# Minibinder variants against a winged helix protein

The target is a bacterial winged helix DNA-binding domain-containing protein.

Target sequence: MVKTRPAFNPIVHPAHRLQICSFLAGVKEGEFRPLREELGVSDSVLSKQLRILEEAGYVALRKAPVAGKGRVRTWITLTRPGKRALESHIAALHRMTRGALPVA

Starting binder sequence: GAQEEYAALVEEYRALSRRYNKAPKSIARAAIDLIEKVAKFIRRYEGSPEVSEAQLNRLKNLAIVLFGILLDIATPEQMEEALRIIQEQIAQ

Structure prediction before any mutation:
Amino acid sequence: MVKTRPAFNPIVHPAHRLQICSFLAGVKEGEFRPLREELGVSDSVLSKQLRILEEAGYVALRKAPVAGKGRVRTWITLTRPGKRALESHIAALHRMTRGALPVA
Amino acid sequence: GAQEEYAALVEEYRALSRRYNKAPKSIARAAIDLIEKVAKFIRRYEGSPEVSEAQLNRLKNLAIVLFGILLDIATPEQMEEALRIIQEQIAQ
């Protein structure tokens, strides 16, 4: 709804963090393992990237137990500031391509 | 058909991501080629009942990611080529 002003974002730009944010923008809630598989990285690499994004306020992590098993799943969402940061970053990339890049 | 092409593009992206993780600079040509394939698919199937809007949006997001990666790894010549392809193929 809000028109996004282009602003290159150095927190969002690095490849893995751009992949994470773009993946999360396409779902209501992301799960740790599918996201890791999408990026093709280790648990530790993904955890480090998520921590950076969480510290910036761009993602929120939620842990929920699997019923009766004691196992915990990690769910990741793109926060409102994260959505705005991604959108402004994408707008900056669009300006660089003279508006040719597709946007969802 | 279209669903098999879609799945192949997504798998090509995932394979490229794994290659990127091992040797980032080695994948610039492949990323440019994949952007072109994605652009052609989007142009061919936009508005078609054969492909869902969600599938097209996912491919659009993949193209954005590939372009962002190219900014960090592509030579100036490769970047000019990527921009030409994007301008010629992806505009809707």

All structures and outcomes here are computed predictions, untested by experiment.

## Round 1: G68N

Binder G68, in helix 3, only grazes target H13, L18 and L93. G68N: a worse binder, by prediction, so the starting design remains the incumbent. The asparagine hydrogen-bonds to target H13, through both backbone and side chain, and to H89, while packing against L18 and L93. These added contacts do not explain the drop.

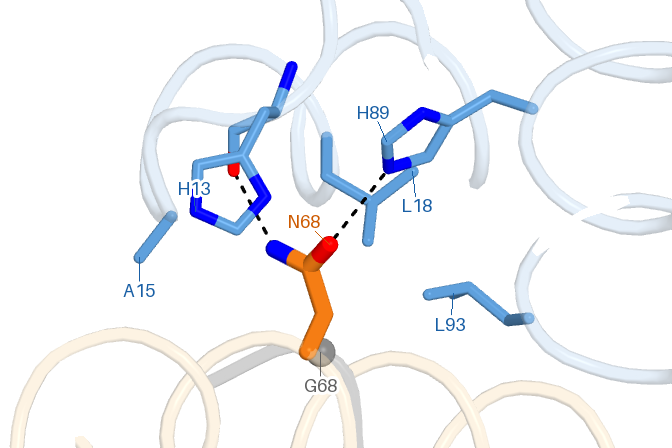
G68N beside target H13, L18, H89 and L93, with the old side chain gray, the new one orange and target residues blue. In every panel, a dashed line is a polar contact in that particular model; the text counts only contacts that most of the models share.

## Round 2: K60L+L62S+Q87S

Binder K60 (helix 3) rests on target P102, while L62 (helix 3) and Q87 (helix 4) brush target E38 and R98, respectively. Predicted verdict on this variant: strongly destabilizing for binding. Binder L60 shifts to target V103, neither serine holds a contact, and binder A39 and I42 meet target P102. Serine's low helix propensity may contribute, but no single substitution can be blamed.

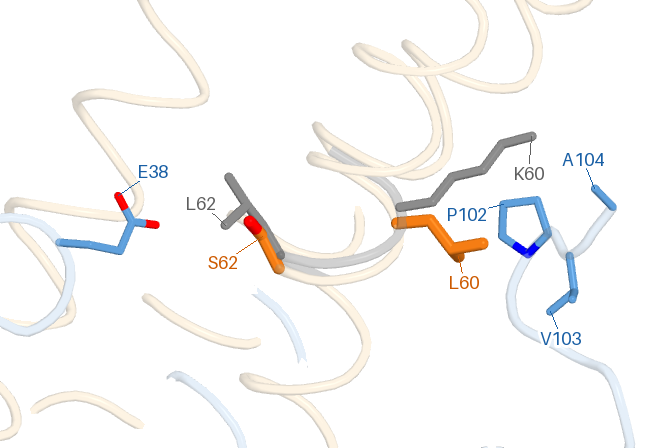
K60L+L62S near target E38, P102, V103 and A104.

## Round 3: R14L

Binder R14, in helix 1, forms a salt bridge with target E38. In the model, R14L renders the binder far less sticky toward the target. Leucine hardly reaches the glutamate and cannot pair with its charge, so the lost salt bridge is the likely cause.

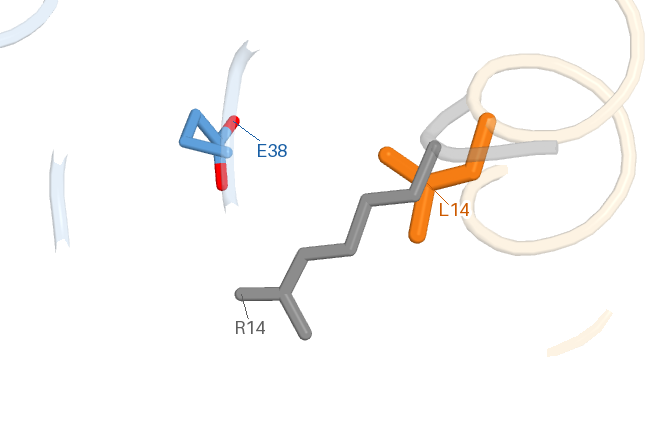
R14L opposite target E38.

## Round 4: Q87W

Binder Q87 makes only glancing contact with target R98. Q87W: essentially no change in predicted binding, and the incumbent stays. Tryptophan merely skims target R98 and A100, suggesting an edge position where a large ring finds room but no pocket.

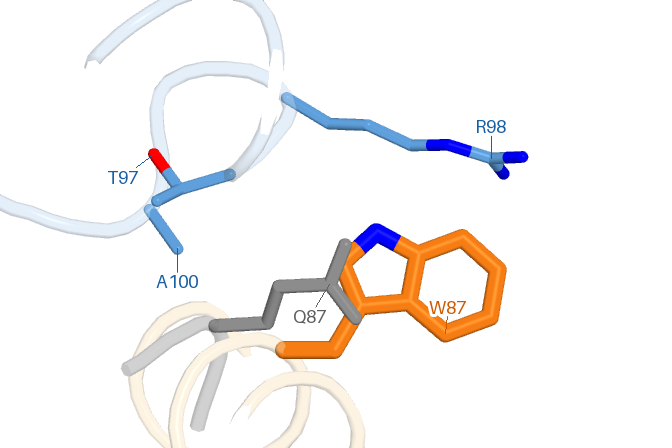
Q87W alongside target T97, R98 and A100.

## Round 5: I86Y

Binder I86, in helix 4, packs against target T97 and A100, where a helix gives way to a loop. Change: I86Y. Predicted verdict: destabilizing for binding. Tyrosine lies against target P102 instead, and binder F67 loses its packing with target L93 and T97. Despite gains elsewhere, the ring probably disrupts a closely fitted hydrophobic cluster.

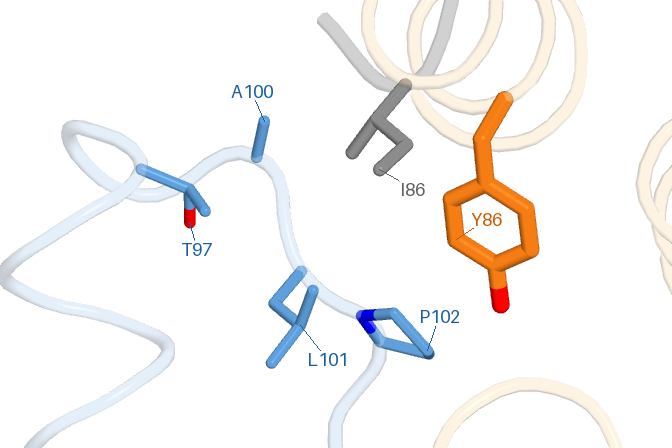
I86Y among target T97, A100, L101 and P102.

## Round 6: R58N+V65Y+L71F

Along binder helix 3, R58 forms a salt bridge with target E38, V65 sits against target L18 and Q19, and L71 against target H13 and M96. Together, the substitutions render the binder far less sticky in the prediction. The complex cannot be placed reliably, so the new contacts are unknown. Lost charge and crowding by aromatic rings are both plausible causes.

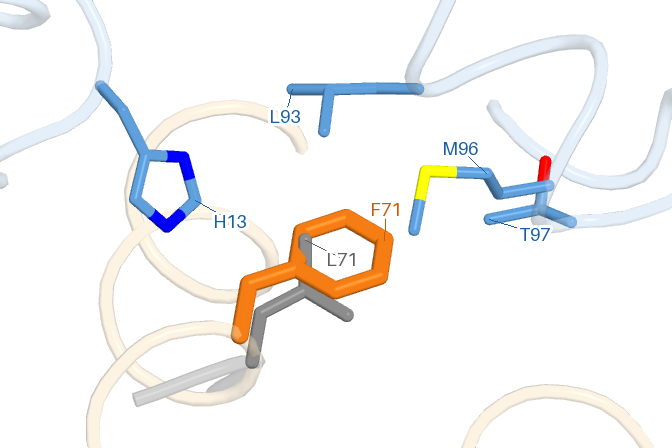
L71F with target H13, L93, M96 and T97.

## Round 7: N21H

Binder N21, in helix 1, hydrogen-bonds to target H16 and to the backbone of target L39 and G40. N21H: a far worse binder, as modelled. Histidine gives up those bonds and leans on target V45. The compact amide seems to supply a bonding geometry that the ring cannot reproduce.

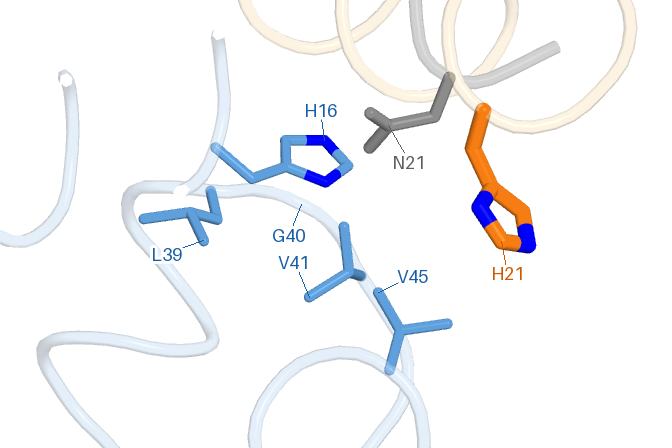
N21H near target H16, L39, G40 and V45.

## Round 8: L62N

Binder L62 lightly touches target E38. Change: L62N. Predicted verdict: about neutral for binding, and it is not kept. Asparagine makes no lasting target contact, which suggests that the leucine contributes little to the interface.

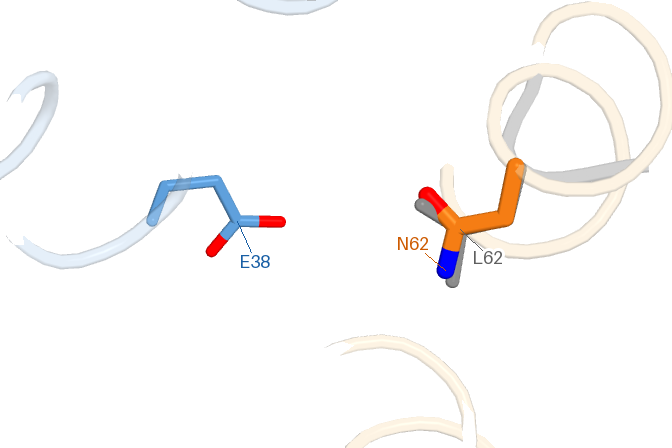
L62N near target E38.

## Round 9: V65F

Binder V65 nestles against L18 and Q19 on a target helix. V65F is predicted to render the binder much less sticky toward the target. Phenylalanine keeps both contacts and also reaches target S22, so lost contacts are not the explanation. The ring may be too bulky for the space between the helices.

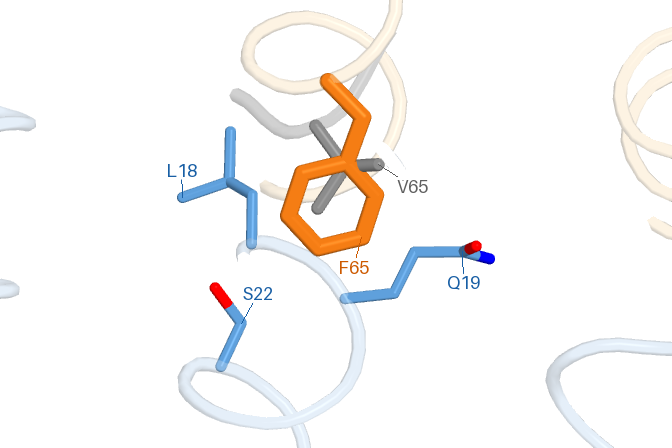
V65F against target L18, Q19 and S22.

## Round 10: D72A

Binder D72, in helix 3, hydrogen-bonds to target H13. D72A: a worse binder in the computation. Alanine has no polar side-chain group and holds no target contact, so the missing hydrogen bond probably accounts for the decline.

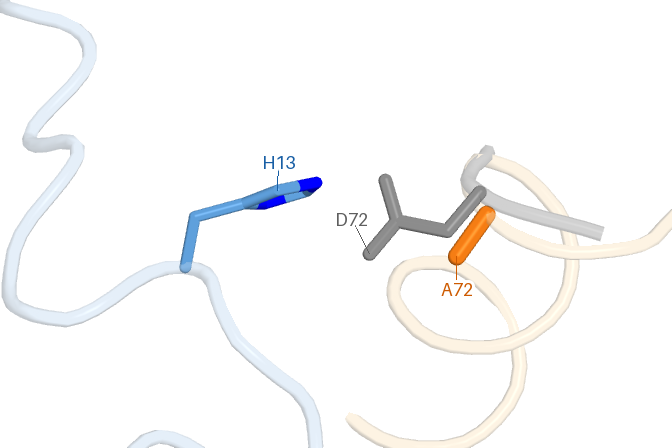
D72A beside target H13.

## Round 11: G68E+I86L+I90A

Binder G68 grazes target H13, L18 and L93. In binder helix 4, I86 rests on target T97 and A100, and I90 just reaches that same alanine. Predicted verdict on the combination: destabilizing for binding.

The glutamate hydrogen-bonds to target H13 and H89, and both new helix 4 residues pack against target A100. However, binder L71 and D72 lose their hold on target H13, and binder I69 leaves target A15. A long, charged side chain at 68 may disturb its neighbours, though its effect is not isolated.

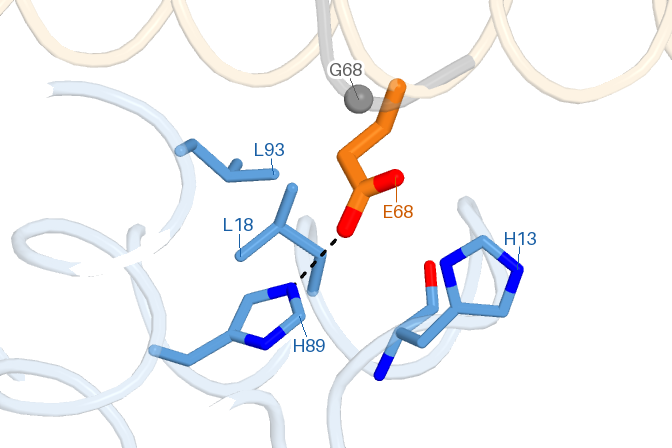
G68E among target H13, L18, H89 and L93.

## Round 12: Q87D

Binder Q87 sits at the fringe of target R98. In the model, Q87D leaves the binder about as sticky as before, and the starting design is still the incumbent. Aspartate does form a salt bridge with target R98. As tryptophan is also neutral here, the position may be too exposed to water for its contacts to count for much.

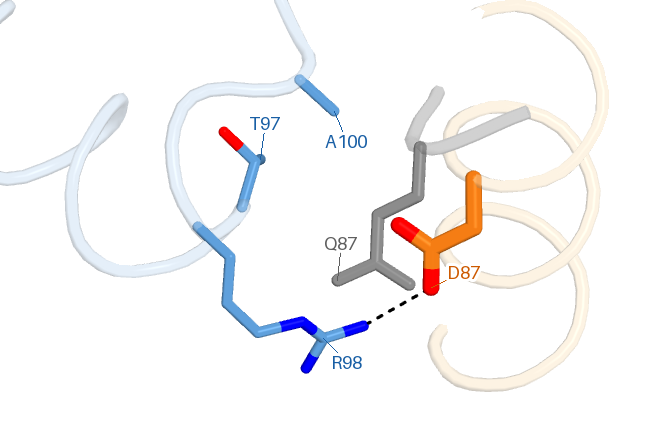
Q87D alongside target T97, R98 and A100.

## Round 13: I90A

Binder I90 makes marginal contact with target A100. I90A: a better binder by prediction, and the new incumbent. Alanine packs against target A100, plausibly because a smaller side chain lets the target loop settle closer. Binder I42 and K60 also pick up target P102 and V103, respectively, but those contacts appear in losing variants too.

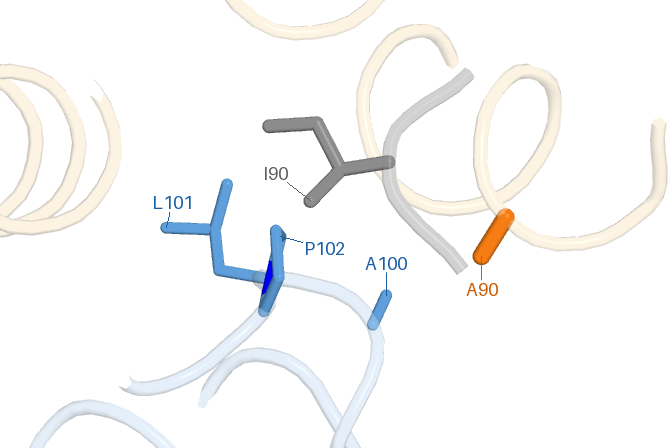
I90A next to target A100, L101 and P102.

## Round 14: G68N

With I90A in place, binder G68 still only skims target H13, L18 and L93. Change: G68N. Predicted verdict: about neutral for binding, so glycine stays. Asparagine makes the same contacts as in round 1, while binder Q87 gains a hydrogen bond to the backbone of target T97 and binder S17 loses one to that of target L39. The substitution's effect appears to depend on the surrounding sequence.

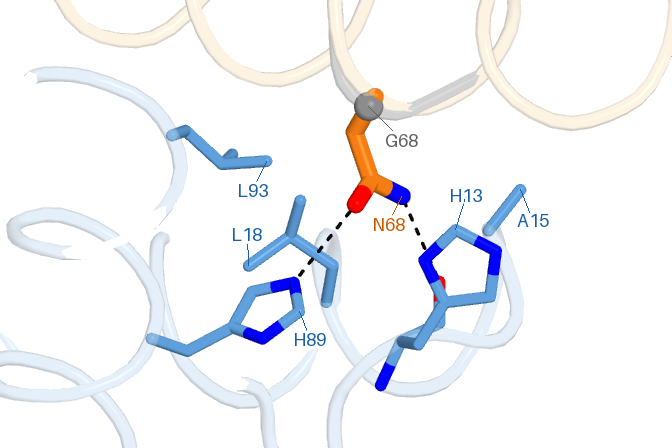
G68N with target H13, A15, L18, H89 and L93.

## Round 15: A90L

Binder A90 lies against target A100. A90L renders the modelled binder less sticky toward the target, and alanine is retained. Leucine meets target P102 instead, while binder I42 and K60 lose their packing with target P102 and V103. Both leucine and isoleucine trail alanine, consistent with limited room beside this loop.

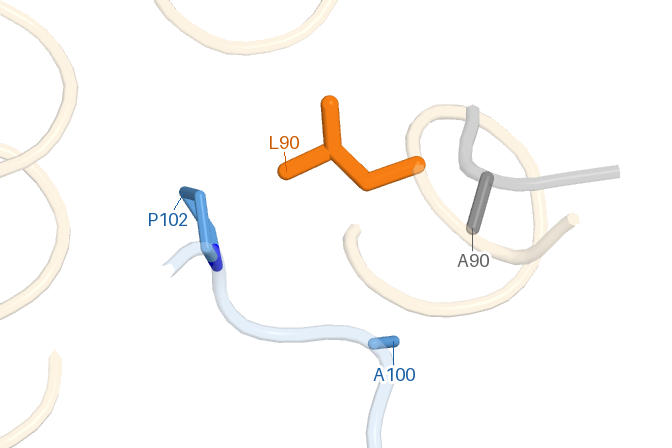
A90L near target A100 and P102.

## Round 16: L62R

Binder L62 has only a passing contact with target E38. L62R: a better binder in the prediction, giving an incumbent with L62R+I90A. Arginine forms a salt bridge with target E38, joining binder R14 and R58, and binder N61 gains a hydrogen bond to the backbone of target S22. Since asparagine brings no benefit here, reach and positive charge probably matter more than polarity alone.

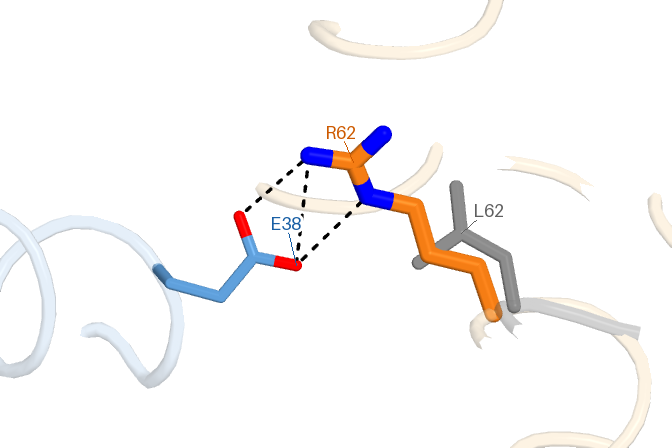
L62R opposite target E38.

## Round 17: V65H

Binder V65 packs against target L18 and Q19. Change: V65H. Predicted verdict: strongly destabilizing for binding. Histidine hydrogen-bonds to the backbone of target A15 and contacts A15 and Q19, but no longer packs with L18; binder I69 also loses target A15. Like the phenylalanine result, this suggests a site suited to a small aliphatic side chain.

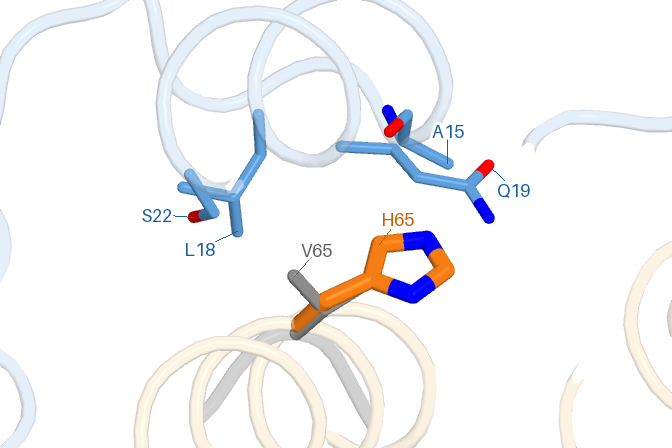
V65H among target A15, L18, Q19 and S22.

## Round 18: A39L+G68N+I85V

Binder A39 (helix 2) and I85 (helix 4) have no persistent target contact, and G68 grazes target H13, L18 and L93. The combination is predicted to render the binder stickier, and all three substitutions join the incumbent.

Binder L39 packs against target P102, as binder I42 releases that proline and binder K60 releases target V103. Binder N68 again bonds to target H13 and H89, while binder V85 stays off the interface. G68N alone gives no gain in earlier rounds, so the new leucine packing is a plausible contributor, but the credit cannot be divided.

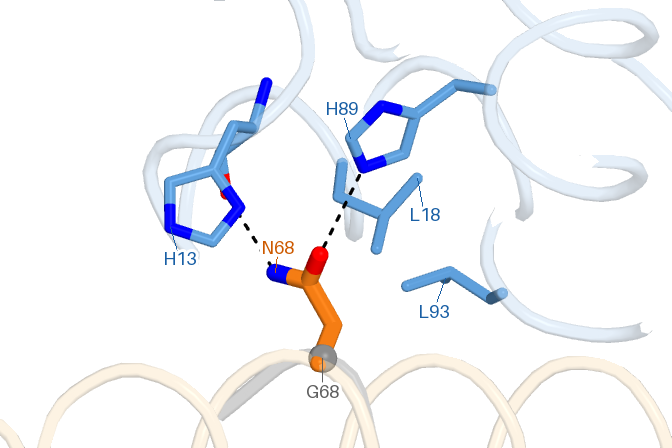
G68N beside target H13, L18, H89 and L93.

## Round 19: N61W+R62K+I86M

Binder N61, in helix 3, touches target S22 and bonds to its backbone. Binder R62 pairs with target E38, and binder I86 rests on target T97, A100 and L101. N61W+R62K+I86M: a worse binder, as computed, so the incumbent stands.

Tryptophan spreads over target S22, A25, L86, I90 and A104 but loses the hydrogen bond. Lysine keeps the salt bridge, methionine retains only target T97, and packing around target E38 and F23 thins. These losses may outweigh the added surface, though no substitution is tested separately.

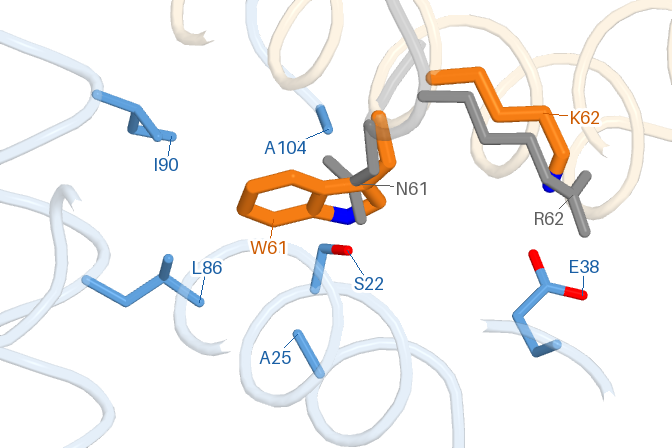
N61W+R62K with target S22, A25, E38, L86, I90 and A104.

## The resulting design

The best design comes from round 18 and carries A39L+L62R+G68N+I85V+I90A. Its predicted binding is far better than that of the start, and its interface is modelled with confidence.

Final binder sequence: GAQEEYAALVEEYRALSRRYNKAPKSIARAAIDLIEKVLKFIRRYEGSPEVSEAQLNRLKNRAIVLFNILLDIATPEQMEEALRVIQEQAAQ

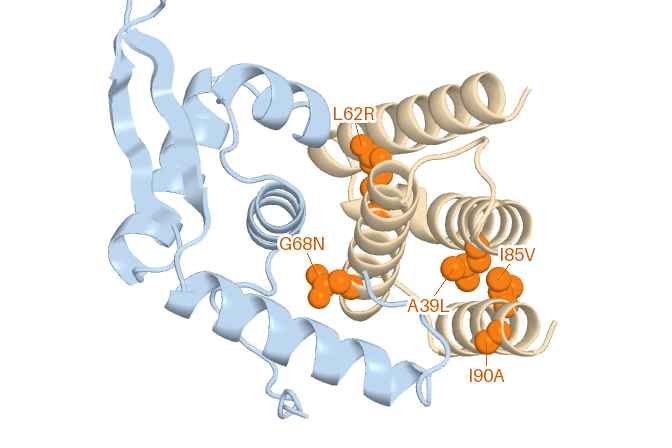
The whole final complex, with the target pale blue, the binder pale orange and side chains that differ from the start as orange spheres.

## What the target wants from a binder

The predictions favor long, positively charged side chains around target E38, with the clearest evidence for arginine at binder positions 14 and 62. They also favor asparagine at binder 21, bonding to target H16 and the backbone of L39 and G40, and aspartate at binder 72 for target H13. Asparagine at binder 68 bonds to target H13 and H89, but features in an improvement only alongside other substitutions.

For hydrophobic contacts, the predictions favor a close fit: valine at binder 65 against target L18 and Q19, isoleucine at binder 86 against target T97, A100 and L101, and alanine at binder 90 against target A100. Leucine at binder 39 covers target P102 in the best design, though its own contribution is untested.

The predictions argue against rings at binder 21, 65 and 86, bulk at 90, and removing the charged groups at 14 or 72. Binder 87 gains nothing from either tryptophan or a salt bridge. Extra contacts alone are a poor guide to predicted binding here, especially when they displace existing ones.